Q: The target is the outer membrane protein assembly factor BamC from Kangiella koreensis: CSWFSAKDGTEDIDDRYMKSQQDLELQVPPNVKQIEVQDRYRVPEGVIITNRNAKGKALSLDPPQLLLVGGDGVREDSEQSHPTVWVRHQDTPFMNYVSRFMMQKNIPVISSTEKQISSDWISDEDEDIFSQYIGSYNLDGQRHKVTLEIIGQNANEVAVQARNTQSQRLVDDKWVTMNTSKTVASQFLNAFLGFYDTERTKEARERILEEGTINVSLGTNSQGQIALIAERDLIAIWEHLPSVLEDLNLSVSDRDQSAGIYYFNVKEPETGFWAWLWGNDETNAKVDMEPGDYQIHLAATTYGVSMTFKDEEGNLLDSNLVTKIYPEFAASFKSRGK

The starting nanobody, numbered sequentially, is: QVQLVESGGGLVQAGGSLRLSCAASGFTFSSYVMAWFRRAPGKEREFVAAISWRGRTTFYTDSVKGRFTISRDHAKNTVSLQMNSLRPEDTAVYYCAADSTGYYFSRPSEYDYWGQGTRVTVSA

This is the structural model for those sequences.
Amino acid sequence: CSWFSAKDGTEDIDDRYMKSQQDLELQVPPNVKQIEVQDRYRVPEGVIITNRNAKGKALSLDPPQLLLVGGDGVREDSEQSHPTVWVRHQDTPFMNYVSRFMMQKNIPVISSTEKQISSDWISDEDEDIFSQYIGSYNLDGQRHKVTLEIIGQNANEVAVQARNTQSQRLVDDKWVTMNTSKTVASQFLNAFLGFYDTERTKEARERILEEGTINVSLGTNSQGQIALIAERDLIAIWEHLPSVLEDLNLSVSDRDQSAGIYYFNVKEPETGFWAWLWGNDETNAKVDMEPGDYQIHLAATTYGVSMTFKDEEGNLLDSNLVTKIYPEFAASFKSRGK
Amino acid sequence: QVQLVESGGGLVQAGGSLRLSCAASGFTFSSYVMAWFRRAPGKEREFVAAISWRGRTTFYTDSVKGRFTISRDHAKNTVSLQMNSLRPEDTAVYYCAADSTGYYFSRPSEYDYWGQGTRVTVSA
């Protein structure tokens, strides 16, 4: 089990694999950095594989949409005879990401060019992590060769295609040729795209951290609900949120890091002559909220963190209220950047 | 203490072959990506080949594809570079390197440990 790095325990997509720990590096020896909380996410992102002609028992494992759940800036090219997606990309040579994917997942490579990387045999017994994407749907005694190829490119996008080029199954201790499969190719493409998304997210997060200030805007979370959007990584927001709440005279009452939830309290205002006389109004909440208990739900996004506000019962706060409190939260976050 | 010790360098005529070896100690060899880099006279260090910790994944710089083969042996804690069809431009000091992550396996700055190098000279 590894700690950090791209492979941070996260050999397996189950939980701990962290495929893109560029900035999570990496255990700078004595330097304390942020924690890679997002790495525990890689599996539960709800990447759904459509079950079209499933042979196994995991029948919803093969959804019709190739990878749309996890991919902002990714679109399927349905006119191709093999699984193909267009991916937003414009800076680093795209094949560097394919090469890193193959290396990190210990996928055997038999050929590599500027536009194409082809694997040798991959089987479910060789790759615990890989079994979630390739072998888990074709279990027991199968092996496959797959190719990822760039088949098109423009200024802002790269078309990457996966092909399952050879497949065999084990029959009486001998490998026997079987038909290749678009399902295997799609599963392989999905595995790569998950890796790519993680790498791009880390790179975006690194740029945000280097910029210093924490910019917060009003927007929506991945479920379309009103939220505050912070342009920093989840760890940074998690670490800064108590200070932000304190700035606003709000009290943290509890927190659940595994769920990404802060609980806080808005206290009853102190009013009247005595509050005026003693200056105690400076301890009153600096946001216009009813006294009571509330929750903030944090979730990582492609470009930062969404913060969704809920009442004590877990119901979404009214959008007018969120809009009203947003400026004070944004100002406090901005003062804490770095 | 970590050590990477290269051997197998020497003088060879163009078209010939050499096999470089790198003996590793002081760390858990099976947890590291291993690589070969080279430095020609007057040039900066450049990537030659890398191999994943399980040995199943290899990458090569374009100029050596098809001629060089990287391999590793967990029982002996060694990584090797078989160099065939050598050319004068392959003349360089060859370095063995190890990195625990493997993310940027072609970047010298990403490698934790380095050997002292072994000289390969390919005569015309």

A: Every structure and binding outcome here is a computer prediction, not a measurement.

Q: What does S52M do in the binder's CDR2?

A: S52 has no assignable contacts, because the starting design cannot be placed reliably on the target. The edit is computed to be unfavorable and is dropped. Placement stays uncertain, so contacts offer no explanation.

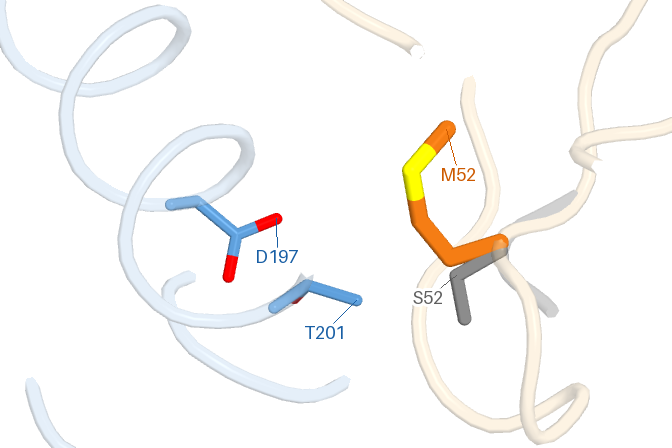
S52M near target D197 and T201, with the old side chain gray, the new one orange and target residues blue. Each close-up shows one of several predicted models, with close polar atoms joined by dashes; the text goes by what most predictions agree on, which may be fewer bonds.

Q: And R54S, in the same loop?

A: R54's partners are likewise unknown. This design is a better predicted binder and becomes the best design so far. S54 hydrogen-bonds to target N106, suggesting that a small polar side chain fits here more easily than a long, charged one.

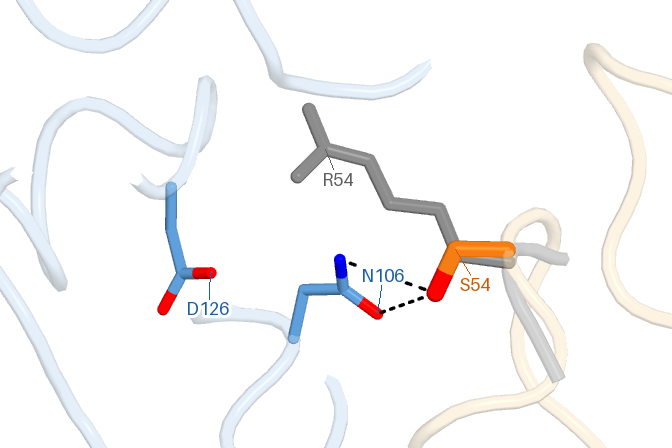
R54S with target N106 and D126.

Q: Building on that, what about W53Y next door?

A: W53 grazes target M103, Q104 and N106. The edit gives a poorer predicted binder, so tryptophan stays. Y53 rests against target N106 and hydrogen-bonds to D128, but binder K65 loses its hydrogen bond to the target's S112 backbone, which may offset those gains.

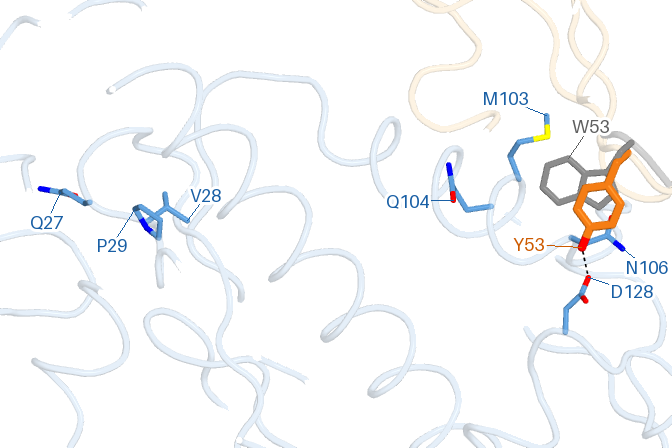
W53Y with target M103, Q104, N106 and D128.

Q: How does W53I/D99Y/G102Y/Y103H fare?

A: Besides W53, this changes three CDR3 residues: D99 brushes target K33, G102's backbone hydrogen-bonds to Q104, and Y103 lies against V37 and Q104. The combination is computed to be unfavorable and is discarded. In a shifted pose, I53's backbone bonds to target N106, Y99 has no stable partner, Y102 meets I13 and R16, and H103 contacts R100, Q104, F195 and E199. Losing binder S54's bond to N106 may matter, but no single edit can be blamed.

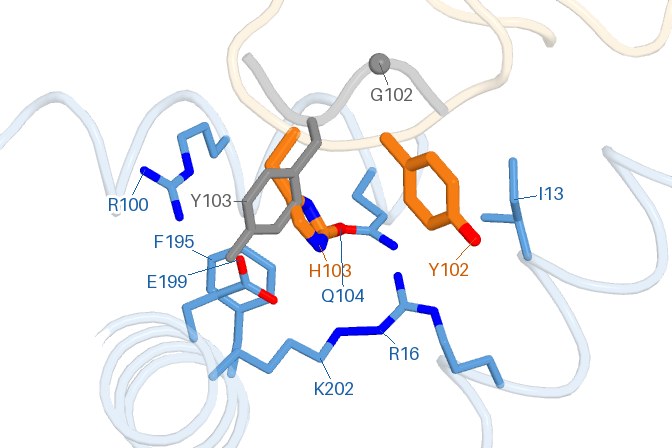
Y103H/G102Y with target I13, R16, R100, Q104, F195 and E199.

Q: What about S106L/R107Y/E110R, further along CDR3?

A: S106 and R107 lack lasting contacts, while E110 forms a salt bridge with target K33. Predicted binding is about unchanged, and the edits are not kept. The pose moves, with L106 touching target N96, Y107 hydrogen-bonding to it and R110 unpaired. These contacts may roughly replace the lost bridge.

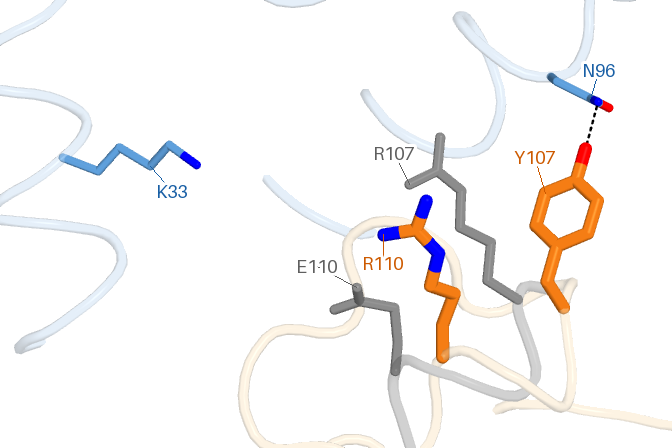
E110R/R107Y with target K33 and N96.

Q: And S31R/V33I/S106D?

A: In CDR1, S31 skims target P30; neither V33 nor S106 has a regular partner. The design is computed to be about level, so it is set aside. The binder repositions, with I33 against target M103, D106 brushing R100 and R31 free. Binder D99 gains a salt bridge to target K7, while T57 and F59 lose packing against M102 and I117, possibly an even trade.

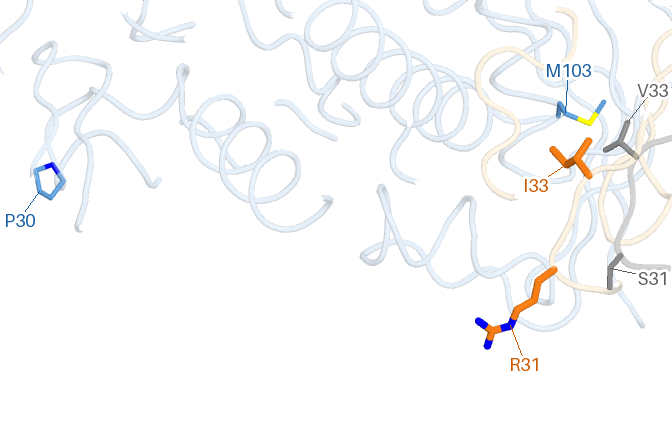
V33I/S31R with target P30 and M103.

Q: What do two acidic edits, S31D/T101E, do?

A: S31 has its light contact with target P30, while T101 in CDR3 leans on K33 and bonds through its backbone to Q104. Predicted binding hardly moves, and neither edit is retained. D31 finds no partner, and E101 keeps the backbone bond, which needs no particular side chain.

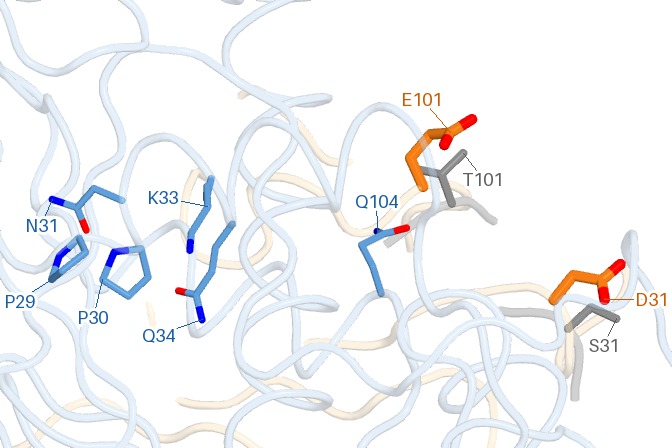
T101E/S31D with target P30, K33 and Q104.

Q: What happens with T101W/S106D/R107T/E110R?

A: T101 contacts target K33 and Q104, E110 pairs with K33, and S106 and R107 are unengaged. This is a far better predicted binder and becomes the best design so far. The pose shifts: D106 forms a salt bridge with target R100, T107 grazes R100, R110 grazes E206, and W101 has no consistent contact. Binder Y103 now nestles against target R100, M103 and F195. Adding an acid while removing a neighboring positive charge plausibly suits R100, though no edit is isolated.

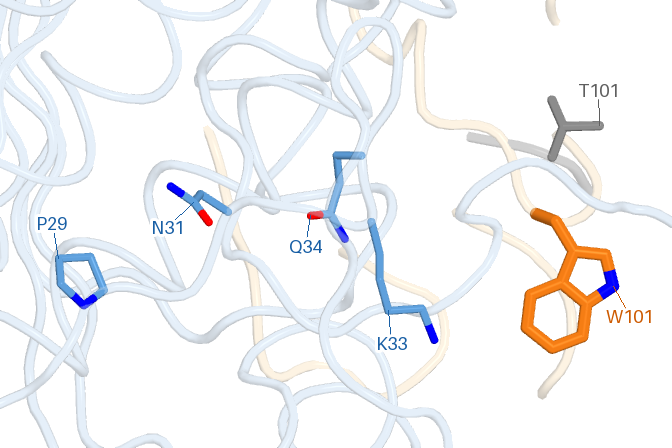
T101W with target P29, N31, K33 and Q34.

Q: From there, what does V33I/W101H do?

A: V33 lightly touches target M103, and W101 is unpartnered. The pair is computed to be roughly neutral and is not adopted. I33 still only brushes M103, while H101 meets target R16 and K19. Binder R56 and T57 gain hydrogen bonds to the target's N106 backbone, perhaps compensating for D106 losing its salt bridge.

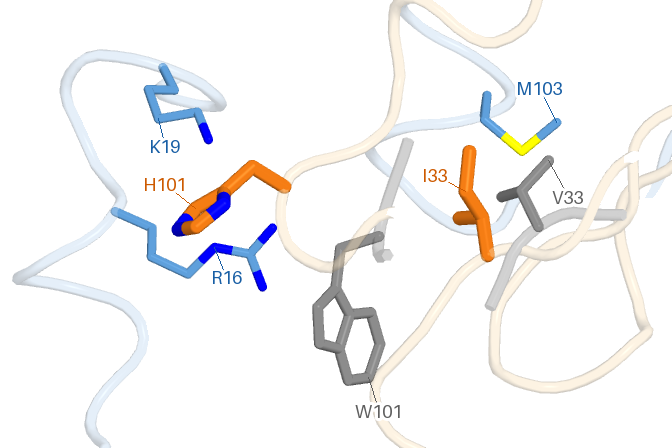
W101H/V33I with target R16, K19 and M103.

Q: And S31D/V33I/W101T?

A: Of these, only V33 reliably reaches the target, just touching M103. The design is a far poorer predicted binder and is rejected. D31 forms a salt bridge with target K7, I33 skims M103, and T101 grazes W3, F4 and Q104. Binder Y103 loses its packing against target R100 and M103, and R56 against N106, which probably outweighs the new contacts near the target's N-terminus.

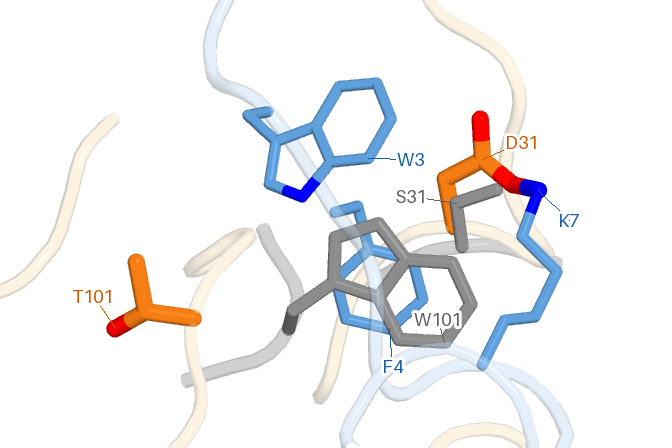
S31D/W101T with target W3, F4 and K7.

Q: How about V33I/W101Q?

A: Again V33 grazes target M103, and W101 lacks a stable contact. Predicted binding stays about the same, so the best design so far stands. I33 sits more firmly against M103 and Q101 stays free, suggesting that tryptophan itself is dispensable.

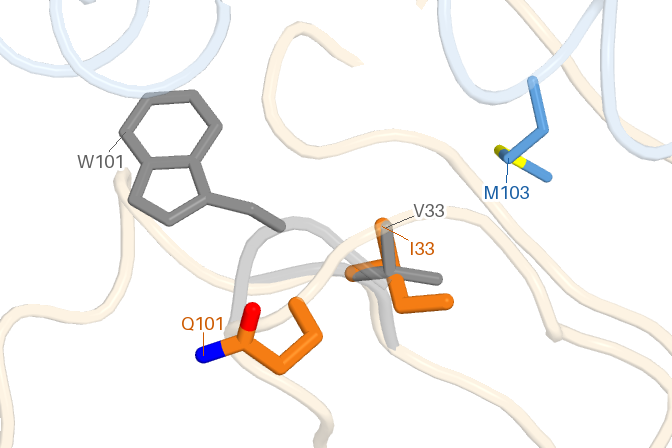
W101Q/V33I with target M103.

Q: What about W101Y/T107R?

A: W101 is unengaged, and T107 brushes target R100. These edits are computed to be strongly unfavorable and are dropped. Y101 just reaches target Q104, while R107 puts its positive charge close to R100. Binder Y103 comes away from R100 and M103. Charge repulsion is a likely cause, although both positions change together.

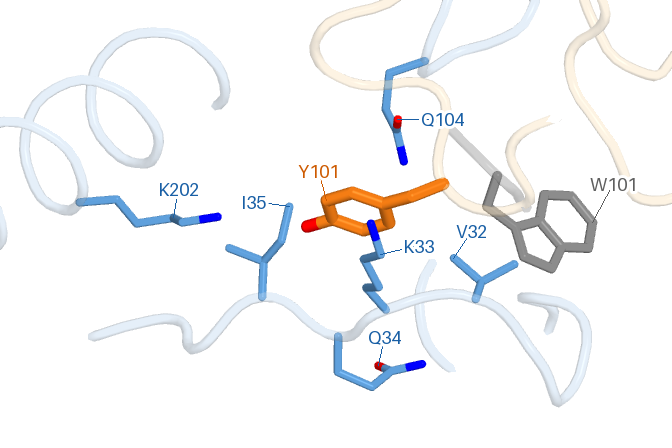
W101Y with target K33, Q104 and K202.

Q: And S30R/S31D/V33I/W101Y?

A: S30, S31 and W101 have no persistent partners, and V33 skims target M103. The result is a better predicted binder, now the best design so far. In a shifted pose, Y101 lies against target E199, hydrogen-bonds to E199 and K202, and bonds through its backbone to Q104. Binder Y104 gains a hydrogen bond to target E203 and R110 a salt bridge to E206, though Y103 loses its M103 contact and its bond to E199. R30 and D31 stay free, and I33 still grazes M103. Tyrosine's ring and hydroxyl probably suit this charged helix, but the CDR1 edits may contribute, and the previous design shows that Y101 alone guarantees nothing.

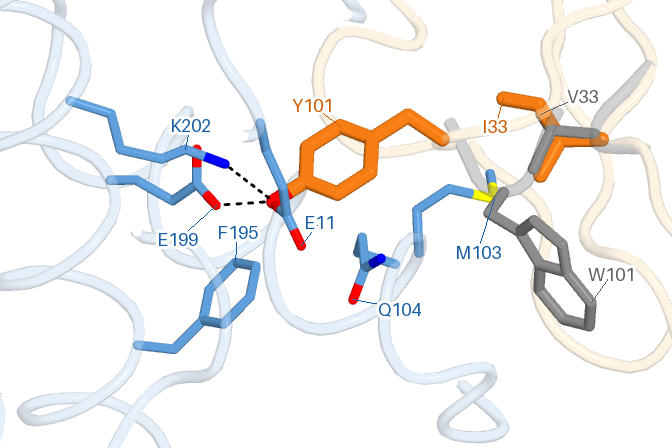
W101Y/V33I with target M103, Q104, E199 and K202.

Q: What does G102W/R110Q do to that design?

A: G102 lightly contacts target R100, M103 and Q104, and R110 pairs with E206. This is a far poorer predicted binder, so both edits are discarded. It has no reliable placement from which to read contacts. Tryptophan may crowd the space that glycine fits, and glutamine cannot form the salt bridge, but their effects cannot be separated.

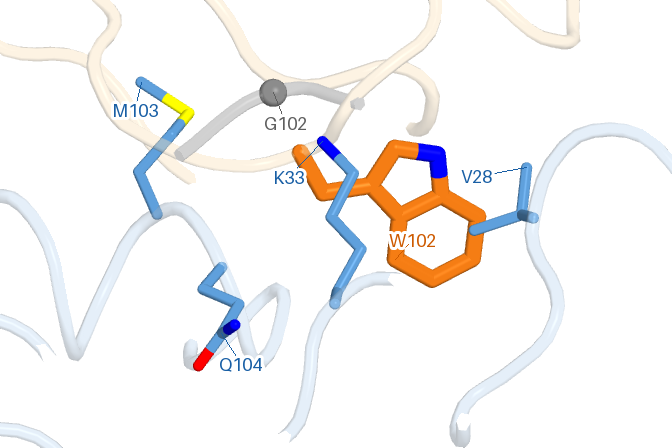
G102W with target V28, K33, M103 and Q104.

Q: Which design comes out best overall?

A: The one carrying S30R/S31D/V33I/R54S/T101Y/S106D/R107T/E110R, a far better predicted binder than the start, with a confidently modelled interface: QVQLVESGGGLVQAGGSLRLSCAASGFTFRDYIMAWFRRAPGKEREFVAAISWSGRTTFYTDSVKGRFTISRDHAKNTVSLQMNSLRPEDTAVYYCAADSYGYYFDTPSRYDYWGQGTRVTVSA

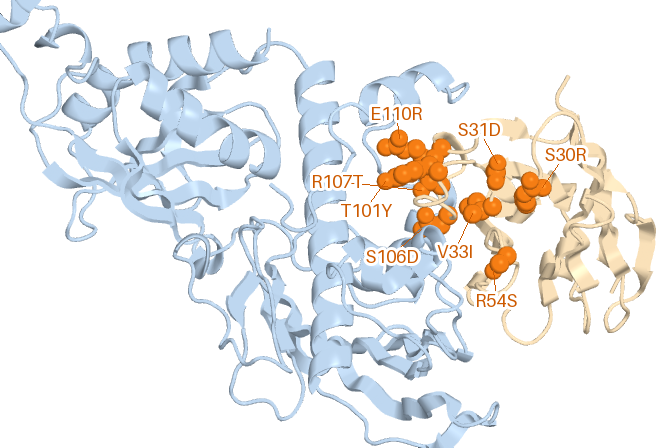
The final complex, with the target pale blue, the binder pale orange and side chains that differ from the start as orange spheres.

Q: What does this target want from a binder?

A: The predictions favor aromatic side chains against two target helices. Binder F59 and F105 cover the surface around target S99 and M103, Y103 spans R100, Q104, F195 and E199, and Y101 and Y104 add hydrogen bonds to E199, K202 and E203.

Around that core, they favor complementary charges: binder D106 with target R100, R110 with E206, D99 with K19 and R56 with D126. In CDR2, small polar S52 and S54 hydrogen-bond to target N106, W53 rests beside them, and T57 bonds to the target's I107 backbone. Binder positions 30 and 31 make no lasting contact.

They disfavor methionine at binder position 52, tyrosine at 53 and arginine at 54. Less certainly, because the evidence comes from combined edits, they favor keeping 102 small, keeping arginine at 107 away from target R100, and avoiding changes that pull Y103 off that residue.